# Fitting a minibinder to the loops of a LURP-one-related protein

The site on this LURP-one-related family protein from Bacillales poses a problem of mixed chemistry. Its loops present phenylalanine, leucine and isoleucine side chains among serines, arginines and polar backbone groups, with a helix alongside. A binder has to cover the greasy surface without stranding polar groups away from water.

Target sequence: MSNSPIYFTDNFFSVGLTTIYNENEEQIGSLDLKSILTSSVDILDKGGKLVIKGYFPFFSRRWRITDANDKEIGTLKQRFSFLSKKYEYETQGRAVYQVESEIFSKEYKIINEHGTLVADFKRISGFFASPAFRLTNQSDKLKNEELIAVVMGVSMITKRNNASSNSANSH

Starting minibinder, 67 residues: PSAIEKAILRRKYERLLQELFKLFLKATDFFEELGDDSEEIQEVKRRLAAIFEAIEARLQEKIKENQ

Predicted complex (target, then binder):
């Protein structure tokens, strides 16, 4: 059952490993930030095996999620909205999910095509001495590692938007 | 070098890395707007990406050396 929340931090350093924790502060996996420019992250299981990759392809604004063998699982893109933060997660040959938050909220909801909440995440502070995400998976169709890659995509799109001088957000 | 000198150098390289990131994003905007999918442009993209990655790797090394 994947309803228990899981926790992982943004990597504040340019590259390197961070830990994915369960609610009991036990390691259940790792994030390995490989590149700042493409925001390339590897998601590793408890045994250190690569499970999922997330990254921007070279000179692209679409966040790509693949399995360990580079088979595409899905893509995430930002949808512009004046009063909310919206993203669309298109899975390869499966459903399309909406990721939504109000413009000043720290909480995001992941909603399937029927309007059903399938996961939520939020940025929290003070956990493990740095900003972190808490993710709660309520879906039996999306795995935690895939959802972690979606959360990292939202984070990396946000970092790019913050770094830009206002012209980088349209597609 | 002293702890103060290391901190000054670390902040310099962190700023340069941030500037490199901004340049990379501007290049991304350019190629997205250009929309040219020719083999010539794809090769230019590959070569330019390799240059950016090499510079990033060097800056990351300098930051680590001044921790």
């Amino acid at each position: 059952m994947s309803n228990s929340p899981i926790y992982f931090t943004d990597n504040f350093f340019s590259v390197g490993l961070t830990t994915i924790y369960n609610e009991n502060e036990e390691q259940i996996g790792s994030l390995d930030l490989k590149s700042i420019l493409t925001s390339s992250v590897d998601i590793l299981d408890k045994g250190g095996k690569l499970v999922i990759k997330g990254y921007f392809p070279f000179f692209s604004r679409r966040w790509r999620i693949t399995d360990a063998n580079d088979k595409e699982i899905g893509t995430l893109k930002q949808r512009f909205s004046f009063l909310s933060k919206k993203y669309e997660y298109e899975t390869q040959g499966r459903a399309v999910y909406q990721v939504e938050s109000e413009i000043f909220s720290k909480e995001y909801k992941i909603i399937n095509e029927h309007g059903t909440l399938v996961a939520d995440f939020k940025r929290i502070s003070g956990f493990f001495a740095s900003p972190a995400f808490r993710l709660t998976n309520q879906s039996d169709k999306l795995k935690n590692e895939e959802l972690i890659a979606v959360v990292m995509g939202v984070s990396m799109i946000t970092k790019r938007n913050n770094a830009s001088s206002n012209s980088a957000n349209s597609h | 070098p002293s702890a103060i000198e290391k901190a000054i150098l670390r902040r310099k390289y962190e700023r340069l890395l941030q500037e490199l990131f901004k340049l990379f994003l501007k290049a991304t905007d350019f190629f997205e707007e250009l929309g040219d999918d020719s083999e010539e442009i794809q090769e230019v993209k590959r070569r330019l990406a390799a240059i950016f990655e090499a510079i990033e790797a060097r800056l990351q090394e300098k930051i680590k050396e001044n921790q």

The starting binder engages the site with two helices. Binder F24, A27, T28 and F31 on helix 1, and K45, L48 and F52 on helix 2, surround target F59. Binder F21, F24, F52 and E56 meet target L37, while binder D29 forms a salt bridge with target R61. All structures and binding effects here are computed rather than measured, and may be mistaken.

Each candidate is made from the current lead, which at first is the starting design.

## 1. L48->F

Applied to this binder, L48->F is predicted to be neutral for binding. On helix 2, the leucine rests against target F59, and phenylalanine does the same. The ring finds no new partner, which suggests that either hydrophobic side chain covers this spot adequately. The mutation is not kept.

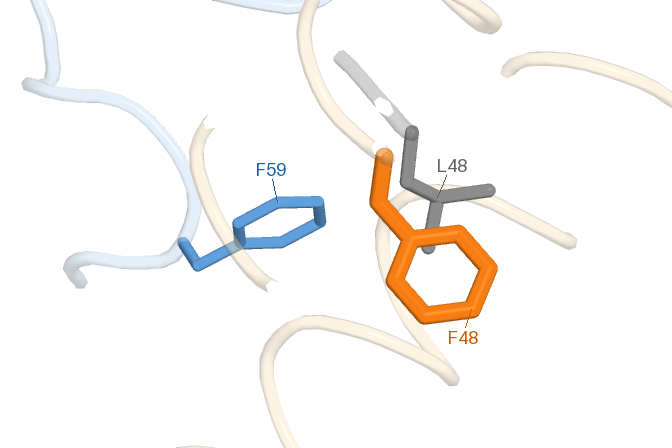
L48->F beside target F59, with the old side chain in gray, the new one in orange and the target in blue. The close-ups each come from a single predicted structure, whose polar contacts are dashed; the description keeps to bonds found in a majority of the models.

## 2. T28->D

Against the current lead, T28->D likely loses on predicted binding. The helix 1 threonine lies against target F59 and S60. The candidate cannot be placed reliably, so its contacts are unknown. One plausible cost is stripping water from a carboxylate next to an aromatic ring. Threonine stays.

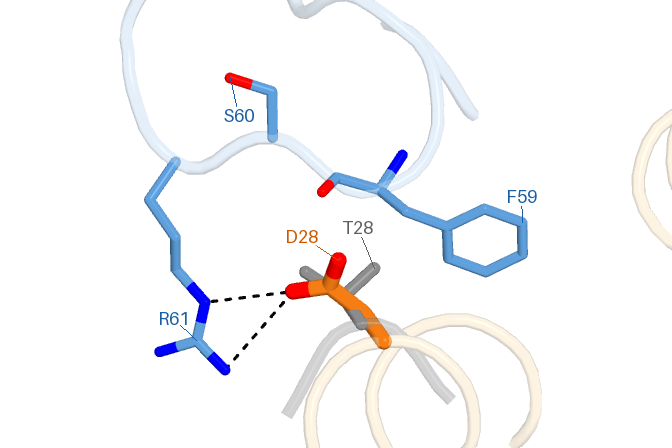
T28->D with target F59, S60 and R61.

## 3. E53->Y

Where E53->Y is made, the binder's modelled affinity is preserved. The glutamate on helix 2 touches target F58. Tyrosine could in principle pair with that ring, but the candidate's pose is too uncertain to show whether it does. The current lead is unchanged.

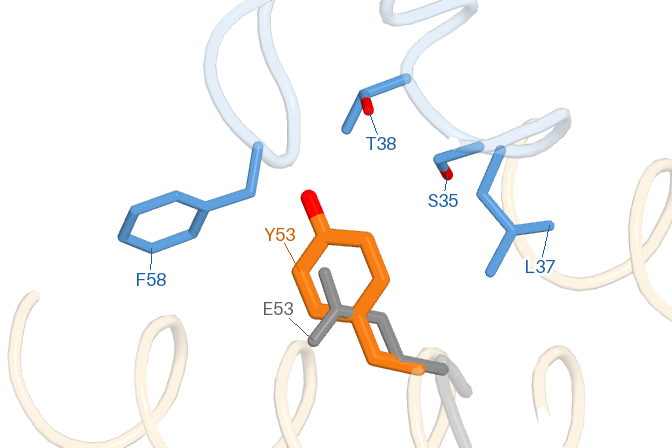
E53->Y with target S35, L37, T38 and F58.

## 4. F52->E

For F52->E, the model expects binding to fall. The helix 2 phenylalanine spans target L37 and F59, linking hydrophobic residues on separate loops. No dependable pose emerges for the glutamate, though trading a ring for a charge between such partners is probably costly. Phenylalanine is retained.

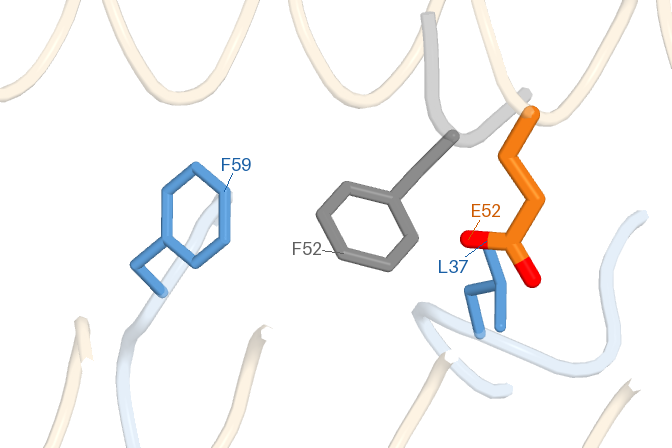
F52->E, laid onto the earlier design's pose, with target L37 and F59.

## 5. F24->Y

The mutation F24->Y is predicted to benefit binding. The helix 1 phenylalanine sits against target L37 and F59. Tyrosine keeps those contacts and adds a hydrogen bond to the backbone of target F59. The gain likely comes from satisfying a polar group in the loop while the ring still covers its greasy neighbours. This candidate becomes the current lead.

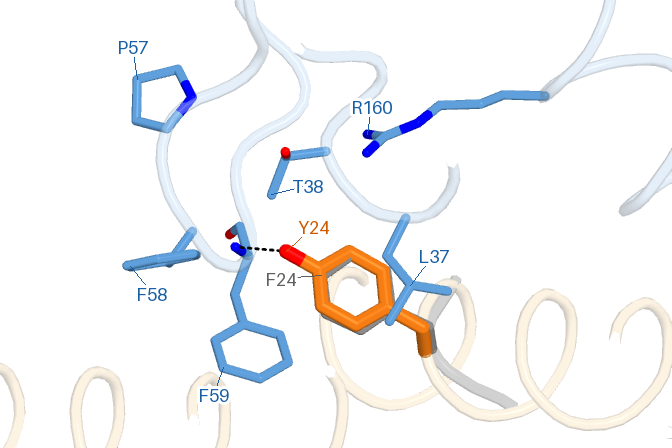
F24->Y with target L37, F58, F59 and R160.

## 6. F21->Y

Against the current lead, F21->Y is a likely tie on computed binding. On helix 1, phenylalanine contacts target L37, R160 and A163. Tyrosine holds target L37 and A163 but exchanges R160 for I36, and the gain and loss may simply cancel. The current lead keeps F21.

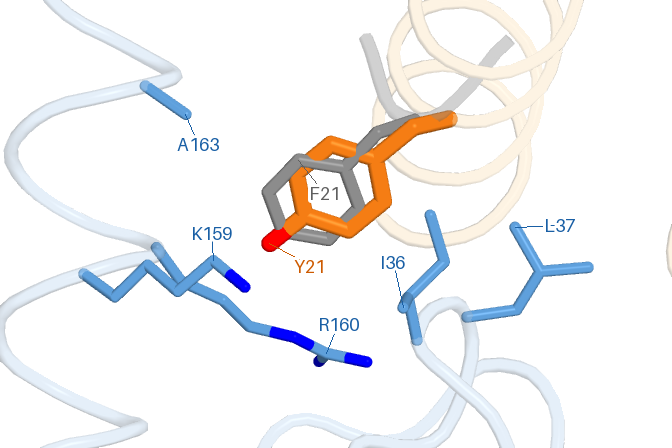
F21->Y with target I36, L37, R160 and A163.

## 7. L25->R

With L25->R, predicted affinity slips. The helix 1 leucine leans on target R160, whereas arginine only grazes target R160 and A163. Binder Y24 picks up target F58, but binder F21 lets go of target A163. Leucine can lie along an arginine's hydrocarbon stem, while a second positive charge is probably repelled. The mutation is dropped.

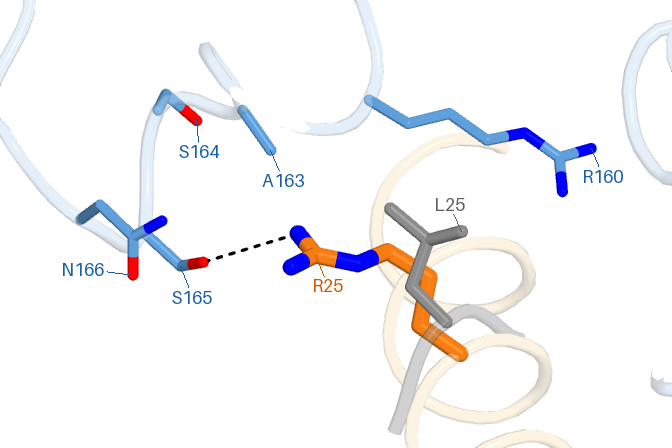
L25->R with target R160, A163 and S164.

## 8. Q18->M

For Q18->M, the model expects binding to rise. The helix 1 glutamine has no lasting contact with the target. Methionine reaches target F13, and binder F21 now also meets target F12. A flexible, nonpolar side chain suits aromatic faces, and it appears to extend the interface across this pair of loop phenylalanines. The candidate, carrying M18 and Y24, is the new current lead.

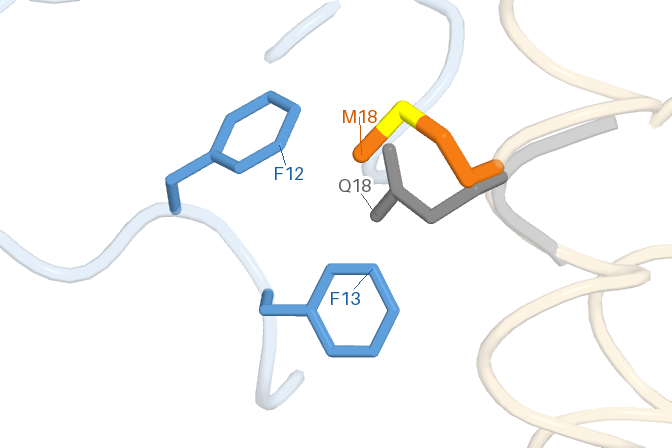
Q18->M with target F12 and F13.

## 9. E56->N

Applied to this binder, E56->N is predicted to be severely detrimental. The helix 2 glutamate lies along target S35, I36 and L37, hydrogen bonding to S35 and to the I36 backbone. Asparagine sustains none of this.

Binder E53 gains target L37, but binder L20 loses that residue, binder Q60 loses target V15, and a salt bridge from binder E32 to target R61 disappears. The shorter, neutral side chain probably cannot reach a polar anchor that helps seat the whole binder. Glutamate stays.

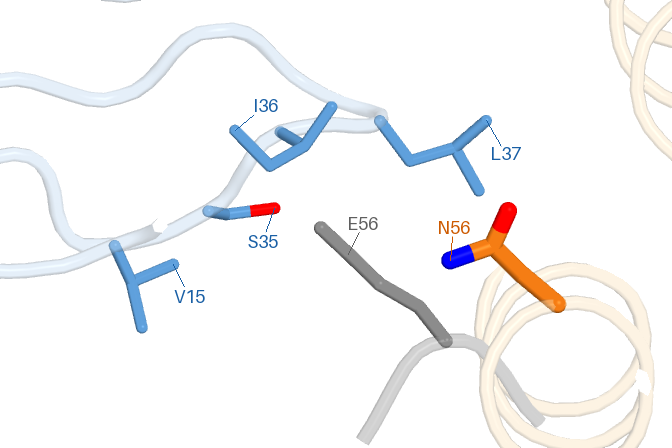
E56->N with target V15, S35, I36 and L37.

## 10. Y24->A

Against the current lead, Y24->A likely loses heavily on predicted binding. Alanine has neither the ring that covers target L37 and F59 nor the hydroxyl for bonding to the F59 backbone. The candidate has no trustworthy pose, so a gap in the middle of the interface is only an inference. The mutation is discarded.

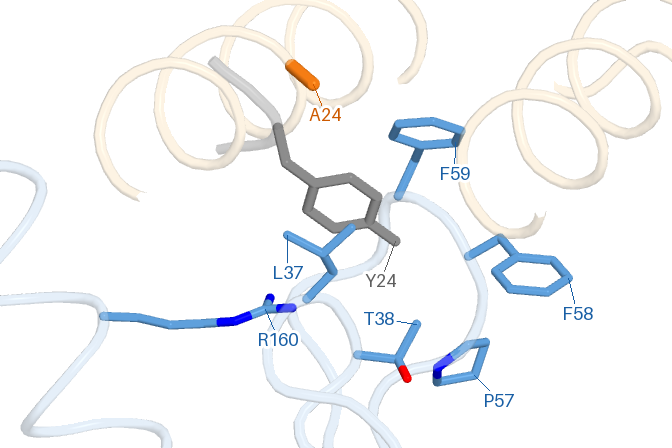
Y24->A, laid onto the earlier design's pose, with target L37, F58, F59 and R160.

## 11. L17->A

Where L17->A is made, computed affinity drops sharply. The helix 1 leucine nestles against target F13 and I36, while alanine makes no consistent contact. Binder E56 also stops packing against target S35, and binder Q60 parts from target V15. Leucine's bulk seems both to fill the space between two target loops and to support the contacts of helix 2. It is retained.

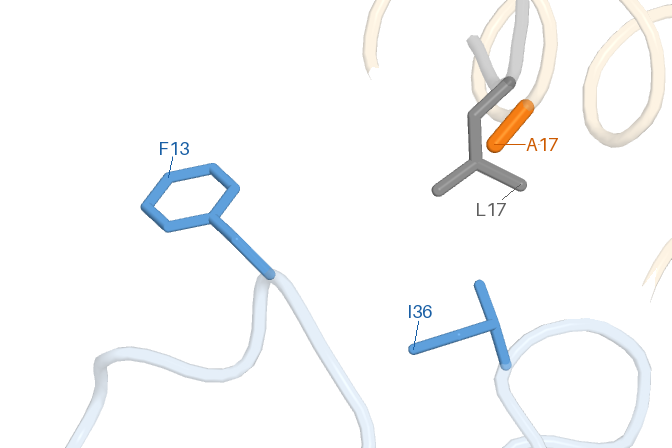
L17->A with target F13 and I36.

## 12. E56->Q

For E56->Q, binding is expected to fall. Glutamine matches glutamate in length, yet it touches only target L37 and lacks the hydrogen bonds to target S35 and I36. Binder L20 and F52 both lose target L37, and the salt bridge from binder E32 to target R61 goes. The penalty is smaller than with asparagine, but reach alone appears insufficient without the carboxylate, a stronger hydrogen bond acceptor than an amide. The current lead stands.

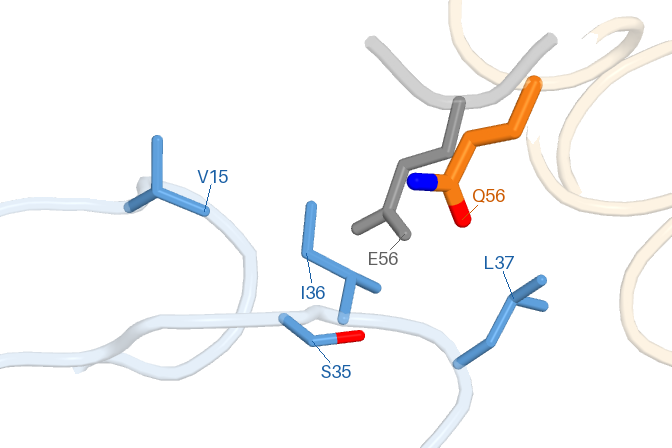
E56->Q with target V15, S35, I36 and L37.

## 13. A27->L

The mutation A27->L is predicted to be neutral for binding. Alanine on helix 1 already touches target F59. Leucine does too, while binder A49 loses its contact with that ring. The extra bulk may only redistribute packing around a residue that is already well enclosed. Alanine stays.

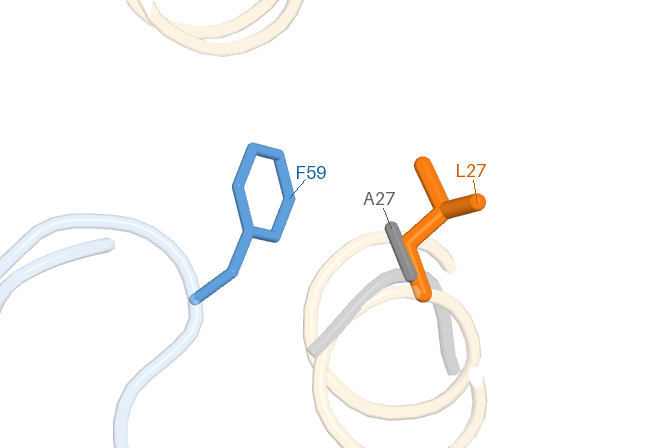
A27->L with target F59.

## 14. E53->K

Against the current lead, E53->K likely loses on modelled binding. The glutamate's contact with target F58 is gone, and lysine merely brushes target L37. Since tyrosine is tolerated here in the starting design, a negative charge does not seem essential. The lost packing or the added positive charge may be responsible. The mutation is not carried forward.

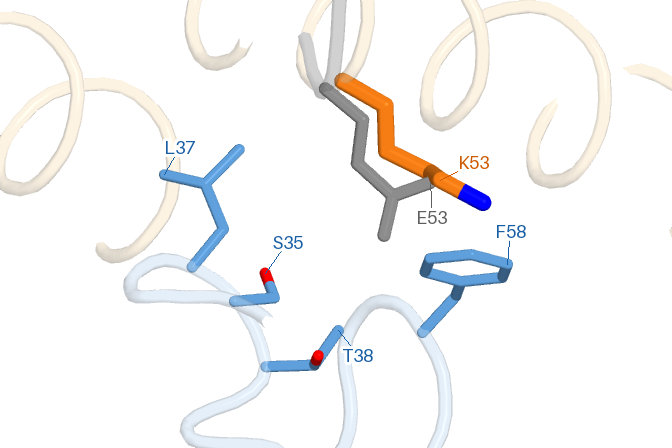
E53->K with target S35, L37, T38 and F58.

## 15. Y24->F

With the reversion Y24->F, predicted affinity falls steeply. Phenylalanine still covers target L37 and F59 and even adds F58, but the hydrogen bond to the F59 backbone is lost. The side chains differ only by a hydroxyl, so this supports the inference that the bond is what makes tyrosine valuable here. The current lead keeps Y24.

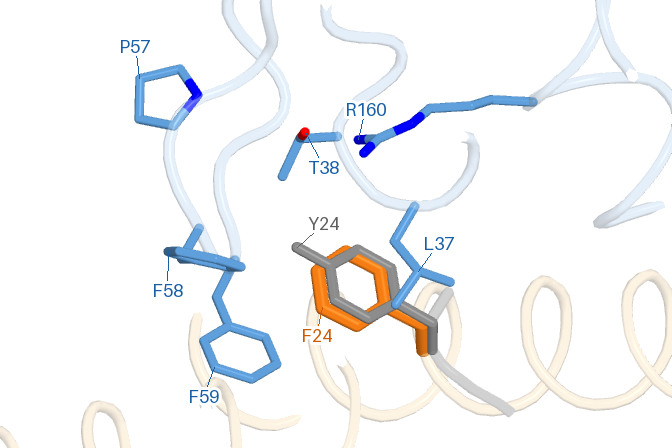
Y24->F with target L37, F58, F59 and R160.

## 16. E56->Y

For E56->Y, the model expects weaker binding. Tyrosine contacts only target I36 and makes none of glutamate's hydrogen bonds. Binder L20 loses target L37, binder F21 loses target F12, and binder E32 loses its salt bridge to target R61. As with glutamine, residual packing may soften the loss relative to asparagine without replacing the polar anchor. Glutamate remains.

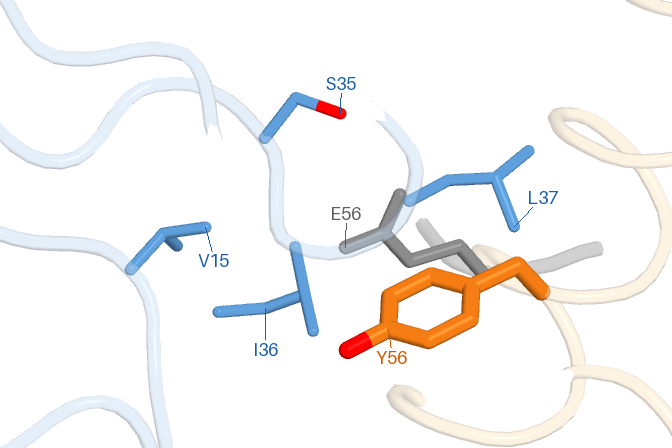
E56->Y with target V15, S35, I36 and L37.

## 17. F21->Y

Applied to the current lead, F21->Y is predicted to be beneficial. Phenylalanine here contacts target F12, L37, R160 and A163. Tyrosine keeps them all and adds target I36, although binder A49 loses target F59. No new hydrogen bond appears, so broader packing is the likelier explanation.

In candidate 6, the same mutation gives up target R160 and only ties. The two backgrounds differ solely by Q18->M, which suggests that methionine lets the tyrosine sit more favorably. This candidate becomes the current lead.

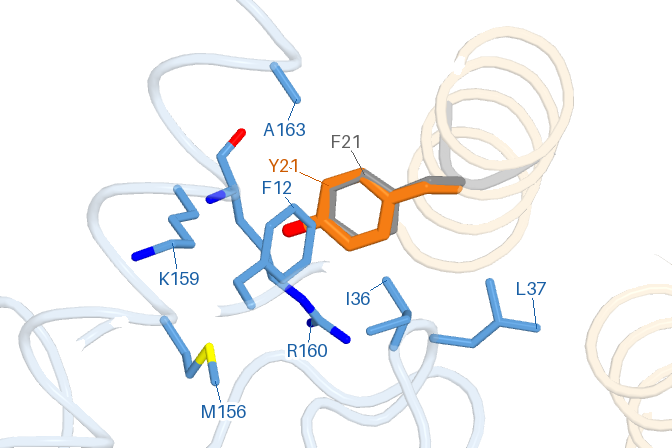
F21->Y with target F12, I36, L37, R160 and A163.

## 18. E14->K

Against the current lead, E14->K likely loses on predicted binding. The helix 1 glutamate only skims target F13, and lysine has no stable partner, while binder A49 regains target F59. These contacts do not explain the loss. The mutation is set aside.

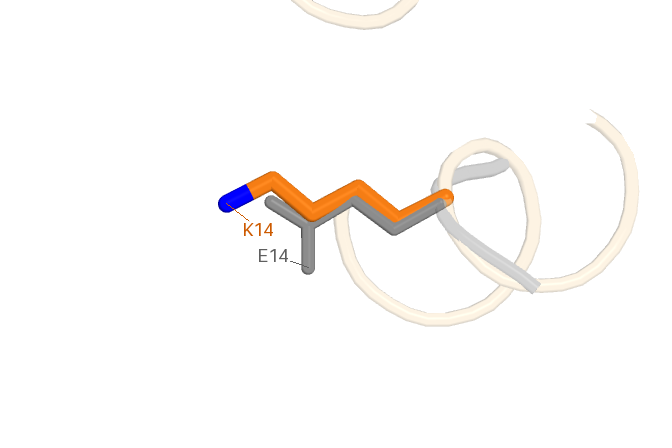
E14->K, with no target residue close enough to be drawn.

## The final design

The best design is candidate 17, which carries Q18->M, F21->Y and F24->Y. It is predicted to bind far better than the starting design, and its interface is modelled with confidence.

Final sequence: PSAIEKAILRRKYERLLMELYKLYLKATDFFEELGDDSEEIQEVKRRLAAIFEAIEARLQEKIKENQ

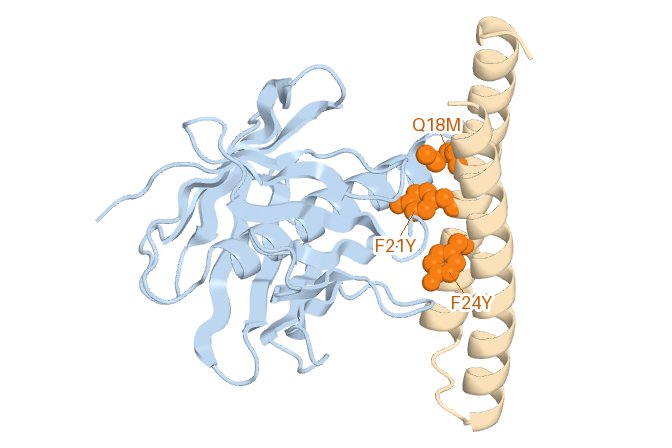
The whole final complex, with the target in pale blue, the binder in pale orange and the side chains that differ from the start as orange spheres.

## What this target wants from a binder

The predictions favor broad hydrophobic cover of the target's loops, fixed in place by hydrogen bonds to their backbone. Binder position 24 does best with tyrosine, whose ring covers target L37 and F59 while its hydroxyl bonds to the F59 backbone. Position 56 does best with glutamate, which engages target S35 and the I36 backbone as asparagine, glutamine and tyrosine do not.

Around these anchors, the predictions favor leucine at binder position 17 and methionine at 18 for the loop bearing target F12 and F13. They favor phenylalanine at 52 between target L37 and F59 and, once binder M18 is present, tyrosine at 21 to span the target's loops and helix. Adding bulk around target F59, at binder position 27 or 48, brings no expected gain.

The largest predicted losses come from shrinking binder L17 or Y24 to alanine, removing the Y24 hydroxyl, or shortening E56 to asparagine. The predictions also disfavor acidic side chains at binder positions 28 and 52 beside target F59, arginine at 25 opposite target R160, and lysine in place of the glutamates at 14 and 53.